Interviewer: What surface of the target does the binder cover?

Designer: One face of a helix, a neighbouring strand and the loop between them, on an AP2 domain-containing protein from Micromonospora. All structures and outcomes here are computed rather than measured, with each replacement's effect inferred from the predicted interface.

Interviewer: The target sequence is: MMVEEHWWNGDTTPRGRRDVYIRTDGQGWEVRAQIGGASGRERVQQCPSRASAAILADAWRGTHPSWRELTR

The starting design, a 94-residue minibinder, is: SQEEMEERLEPYINVAKKLVQHAAKEKPAKNIESPFRKDVKMMKNEAKSLIKSIKEELPDEEVAEELISRTLEALRNFIKNFKKVVKEKLKKAQ

The best design so far is our baseline. Where does the Asp39Ala candidate land relative to it?

Designer: Below it, in the prediction. The replacement removes a negative charge from the binder's second helix. Neither this candidate nor the start can be placed reliably on the target, so contacts offer no explanation.

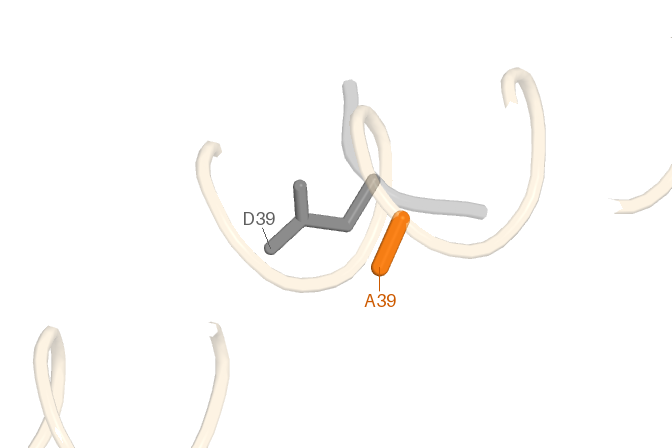
Asp39Ala is shown with the old binder laid onto the new pose, old side chain gray and new orange; target residues, blue when drawn, are too distant to appear. The close-ups each come from a single predicted structure, whose polar contacts are dashed; the discussion ignores those that don't recur across predictions.

Interviewer: Does Lys38Ile improve on the baseline?

Designer: No, predicted binding declines. A flexible, charged side chain on the second helix becomes branched and hydrophobic, and the docking remains uncertain. Lys38 stays.

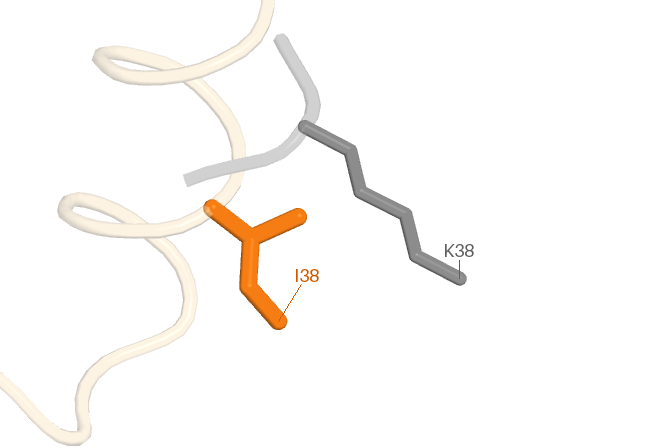
Lys38Ile is shown with the old binder laid onto the new pose and no target residue near enough to draw.

Interviewer: Could Leu19Asn cost the binder some of its grip?

Designer: Yes, the modelled grip loosens. Asparagine is more polar than leucine and less suited to a helix, which may matter in the binder's first helix, but there is no dependable complex to check that against.

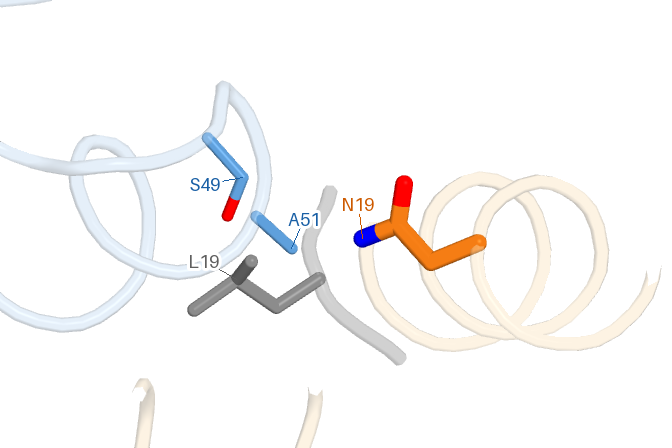
Leu19Asn is shown near target Ser49 and Ala51, with the old binder laid onto the new pose.

Interviewer: True or false: Pro11Trp would cost some binding.

Designer: True, binding is predicted to fall. The first helix exchanges a rigid proline for a bulky aromatic side chain. With neither version settling convincingly on the target, the cause is unclear.

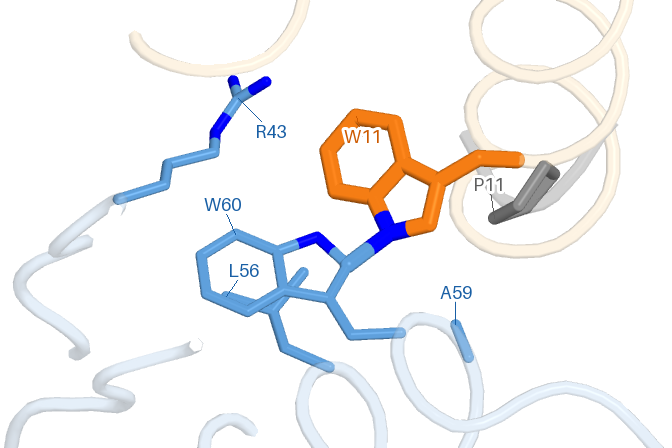
Pro11Trp is shown with target Arg43, Leu56, Ala59 and Trp60.

Interviewer: What verdict would you give Arg8Glu, Lys18Ile and Glu46Ser together?

Designer: Unfavourable; computed binding goes down. The first helix has one positive charge reversed and another removed, while the second loses a negative charge. No trustworthy contacts separate these effects, and the start remains the baseline.

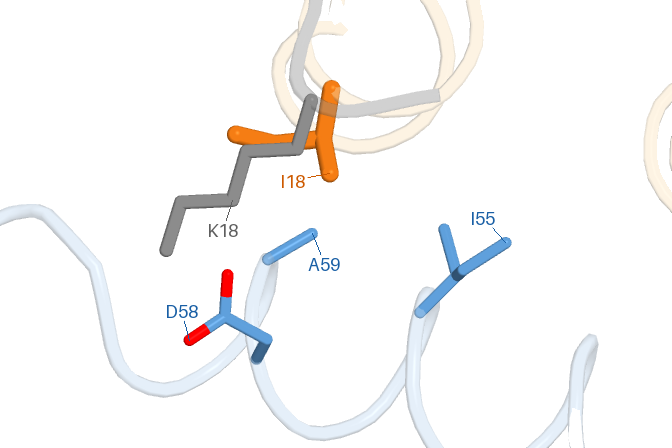
Lys18Ile is shown near target Ile55, Asp58 and Ala59, with the old binder laid onto the new pose.

Interviewer: Which direction does binding move with Pro11Gln?

Designer: Upward, in the prediction. The binder now takes a defined position, with its Gln11 hydrogen bonding to target Arg43 and resting against target Trp60. Removing proline may help the first helix, but tryptophan removes it too and fares worse, so glutamine's slimmer, polar side chain probably matters. This becomes the baseline.

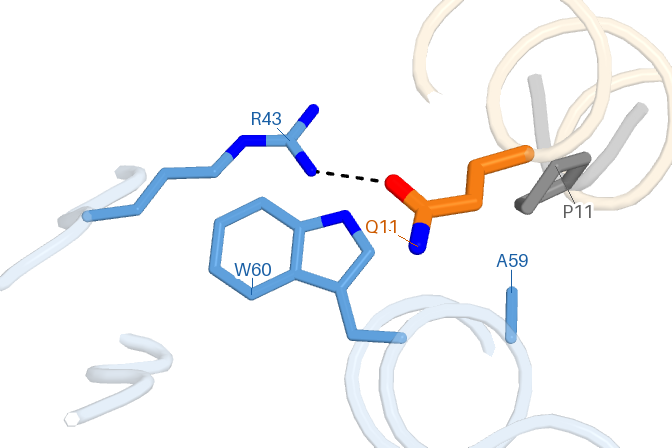
Pro11Gln is shown with target Arg43, Ala59 and Trp60.

Interviewer: Where does a candidate with Glu4Arg, Val15Phe and Leu19Ile land?

Designer: Far below the baseline in predicted binding. Along the baseline's first helix, Glu4 grazes target Arg41, Val15 meets target Leu56, and Leu19 lies against target Ser52. The candidate has no reliable placement. Phenylalanine may be too large for the space between binder and target helices, though any of the three could be responsible.

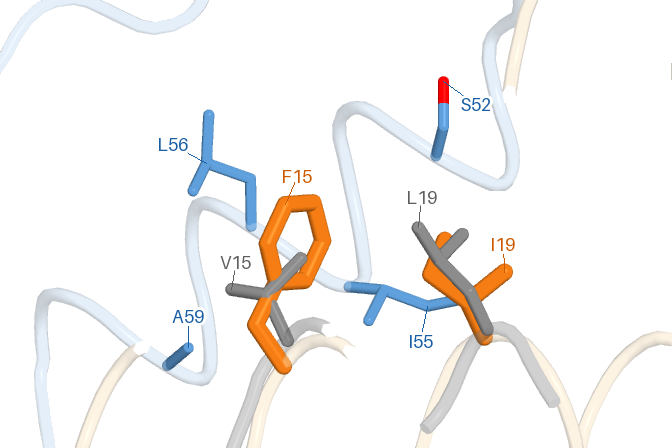
Val15Phe and Leu19Ile are shown with target Ser52, Ile55, Leu56 and Ala59.

Interviewer: Compared with the baseline, does Asn14Tyr improve binding?

Designer: Yes, predicted binding improves greatly. On the first helix, Asn14 only just reaches target Ala59. Tyrosine lies against target Asp58 and Ala59 and hydrogen bonds to Asp58, while binder Val15 gains contact with target Ile55. A ring that covers surface and carries a hydroxyl apparently outweighs the losses: binder Lys18's salt bridge to Asp58 and binder His22's packing against Ile55. Tyr14 is carried forward.

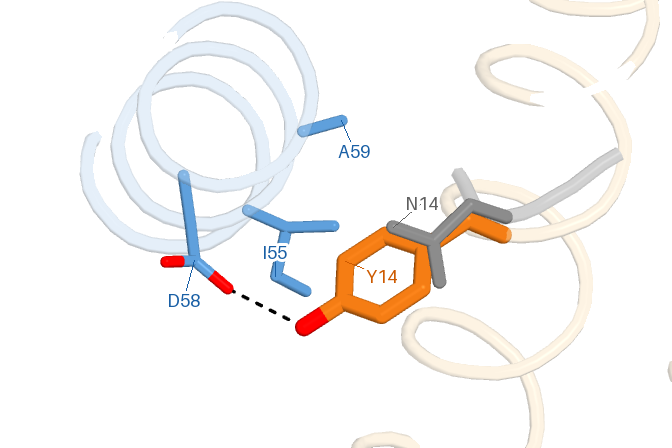
Asn14Tyr is shown with target Ile55, Asp58 and Ala59.

Interviewer: Could Met42Tyr cost the binder some grip?

Designer: Yes, the predicted grip loosens sharply. Met42, on the second helix, nestles against target Cys47 and Pro48, where the strand runs into the loop. With tyrosine the docking becomes uncertain, suggesting that a broad, rigid ring cannot fit where a flexible chain does. Met42 stays.

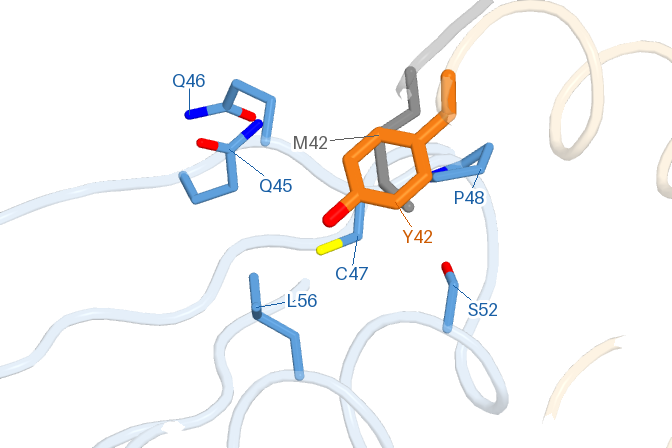
Met42Tyr is shown with target Gln45, Cys47, Pro48 and Ser52.

Interviewer: True or false: combining Val15Met, Lys18Ile and Glu46Gln would cost binding.

Designer: True, and the predicted loss is large. In the baseline, binder Val15 touches target Ile55 and Leu56, binder Lys18 leans on Ile55, and binder Glu46 forms a salt bridge with target Arg43. The candidate has no convincing fit. Crowding at the hydrophobic patch is plausible, as is an effect of the lost charge, but neither is isolated.

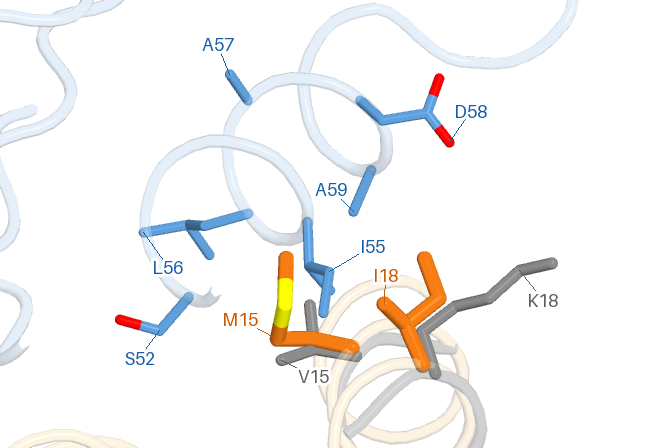
Val15Met and Lys18Ile are shown near target Ile55, Leu56 and Asp58, with the candidate laid onto the earlier design's pose.

Interviewer: What is your verdict on Gln11Leu, His22Leu and Met42Leu together?

Designer: Strongly unfavourable; modelled binding goes far down. Leucines replace the binder's hydrogen bond partner for target Arg43, the first-helix histidine against target Ala51, and the methionine against target Cys47 and Pro48. The resulting complex is too uncertain to show which change matters most, and the baseline stands.

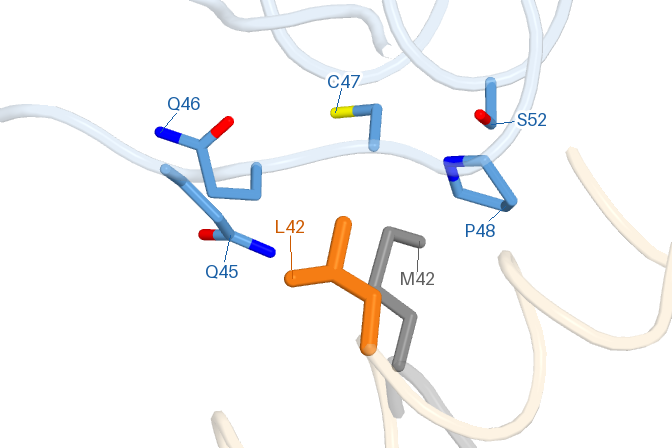
Met42Leu is shown near target Gln45, Cys47 and Pro48, with the candidate laid onto the earlier design's pose.

Interviewer: Which way does binding move with Glu46Leu?

Designer: Upward, as computed. This second-helix position gives up its salt bridge with target Arg43 and instead sits against target Gln45. Binder Gln11 gains a hydrogen bond to the backbone of target Ala59, and binder Met42 adds contacts with target Gln45 and Ser52. Surface salt bridges often contribute little because water competes for the charges, so the closer fit may be worth more. Leu46 joins the baseline.

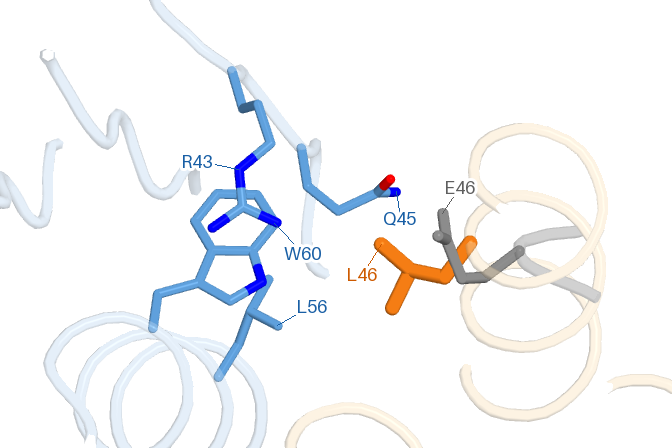
Glu46Leu is shown with target Arg43, Gln45, Leu56 and Trp60.

Interviewer: Where does the combination of Arg37Glu, Glu66Arg and Phe82Tyr land?

Designer: On par with the baseline, by prediction. Binder position 37 is on the second helix, and 66 and 82 are on the third. None keeps up contact with the target before or after, which probably explains why even charge reversals do little. They are not carried forward.

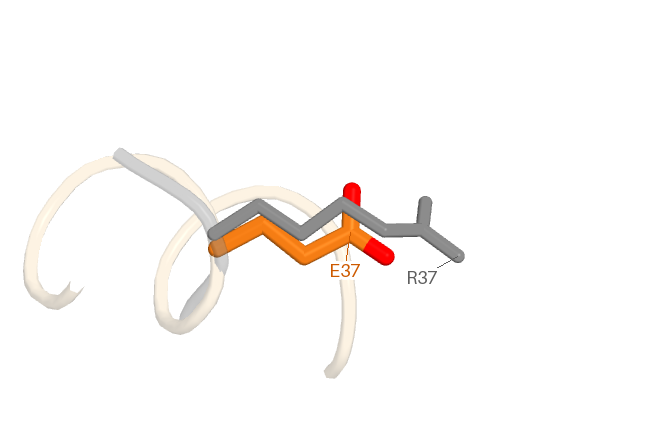
Arg37Glu is shown with no target residue close enough to draw.

Interviewer: Does the Leu46Pro version improve on the baseline?

Designer: No, predicted binding declines. Proline only brushes target Gln45, where leucine packs. Binder Gln11 loses its hydrogen bond and packing with target Ala59, and binder Met42 trades packing against Gln45 for a backbone hydrogen bond to it and contact with target Leu56. Proline lacks the backbone hydrogen a helix needs, so it may distort the second helix. Leu46 stays.

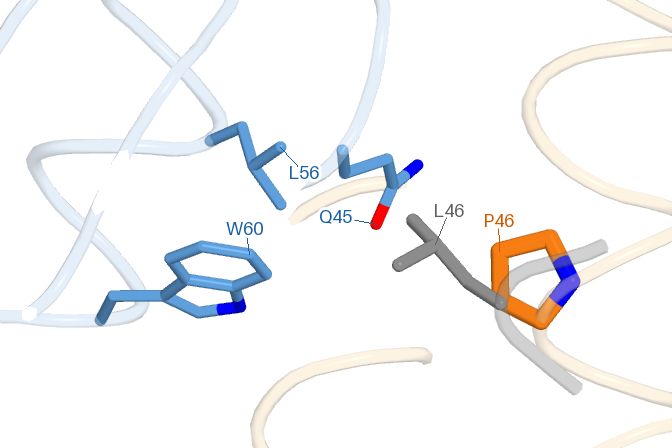
Leu46Pro is shown with target Gln45, Leu56 and Trp60.

Interviewer: Could Met42Leu alone cost some grip?

Designer: No, the expected grip stays about as before. Leucine keeps the contacts with target Gln45 and Pro48, though not those with Cys47 and Ser52. The site seems to accept another medium-sized hydrophobic chain, so this replacement alone is unlikely to explain the triple-leucine result, although the baseline has since changed. Met42 remains.

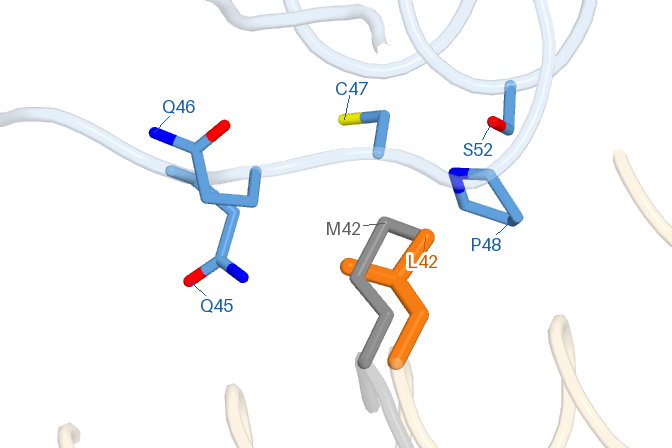
Met42Leu is shown with target Gln45, Cys47, Pro48 and Ser52.

Interviewer: True or false: Lys27Val, Asn45Ser and Ser49Asn together would cost binding.

Designer: False; the candidate gains predicted binding. On the second helix, Ser45 hydrogen bonds to target Gln45, which the old asparagine only skims. Binder Asn49 makes a faint new contact with the same glutamine, and binder Leu46 now reaches target Leu56. Position 27, in a binder loop, has no lasting target contact either way. The hydrogen bond is a plausible contributor, but no replacement can be credited alone. All three enter the baseline.

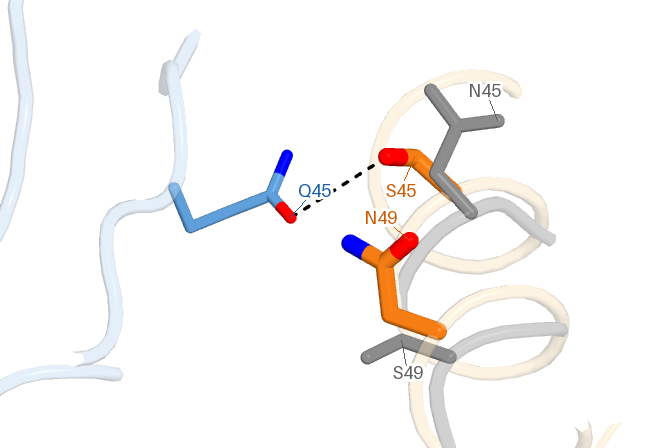
Asn45Ser and Ser49Asn are shown with target Gln45.

Interviewer: What verdict does Gln11Leu get by itself?

Designer: Unfavourable; predicted binding goes down. Leucine still touches target Ala59, but its side chain cannot hydrogen bond to that residue's backbone, and contact with target Trp60 disappears. Binder Arg8 also stops packing against target Arg43. Since leucine suits helices well, the loss points to a role for glutamine's amide. Gln11 stays.

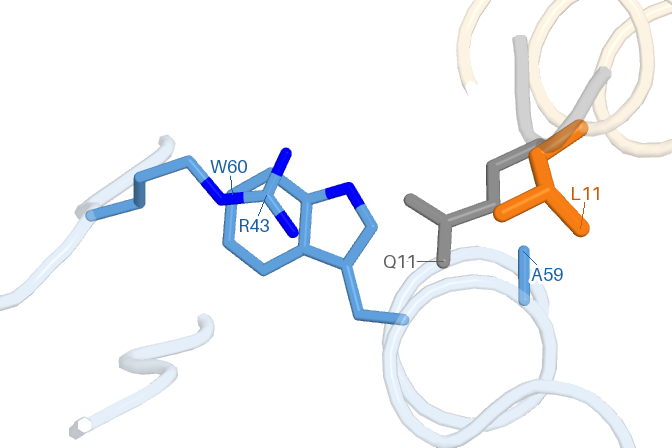
Gln11Leu is shown with target Arg43, Ala59 and Trp60.

Interviewer: Which direction does binding move with Arg37Glu alone?

Designer: Nowhere much; the prediction stays flat. Neither side chain engages the target consistently from this spot on the second helix, so its charge seems unimportant to the interface. The baseline keeps Arg37.

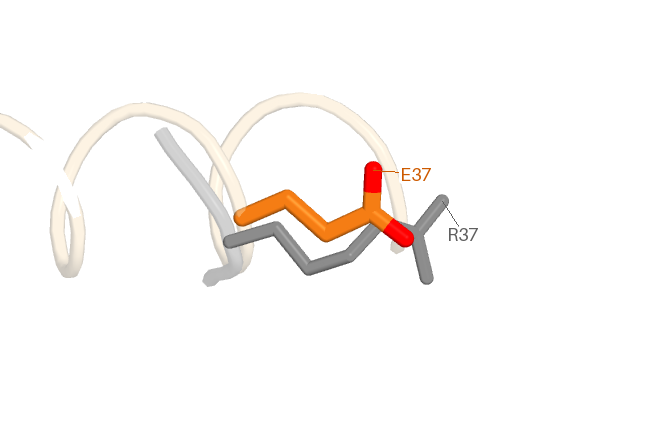
Arg37Glu is shown without target residues, as none lies near enough.

Interviewer: Which design comes out best overall?

Designer: The one carrying Pro11Gln, Asn14Tyr, Lys27Val, Asn45Ser, Glu46Leu and Ser49Asn. It ranks far above the start, and its interface is predicted with confidence.

Its sequence is: SQEEMEERLEQYIYVAKKLVQHAAKEVPAKNIESPFRKDVKMMKSLAKNLIKSIKEELPDEEVAEELISRTLEALRNFIKNFKKVVKEKLKKAQ

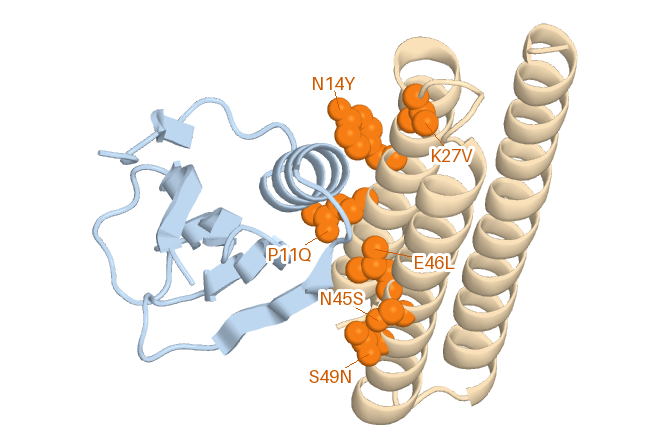
The whole final complex is shown with the target pale blue, the binder pale orange and the side chains that differ from the start as orange spheres.

Interviewer: What does this target want from a binder?

Designer: The predictions favour two helices that combine compact hydrophobic packing with well-placed hydrogen bonds. On the binder's first helix, they favour glutamine at 11, reaching the target's Ala59 backbone and Trp60, and tyrosine at 14, bonding to target Asp58 and covering Ala59. Binder Val15 and Lys18 cover the patch formed by target Ile55 and Leu56, while binder Leu19 and His22 meet target Ser52 and Ala51.

On the second helix, they favour methionine or leucine at 42 beside target Pro48, and leucine over glutamate at 46, against target Gln45 and Leu56. A small hydrogen-bonding residue at binder position 45 also appears to suit Gln45, though that evidence comes from a combined change.

They argue against proline at binder positions 11 and 46, leucine or tryptophan at 11, and tyrosine at 42. Larger residues at 15 are suspect too, although they appear only alongside other replacements. Changes away from the interface, such as reversing the charge at 37, are expected to offer little.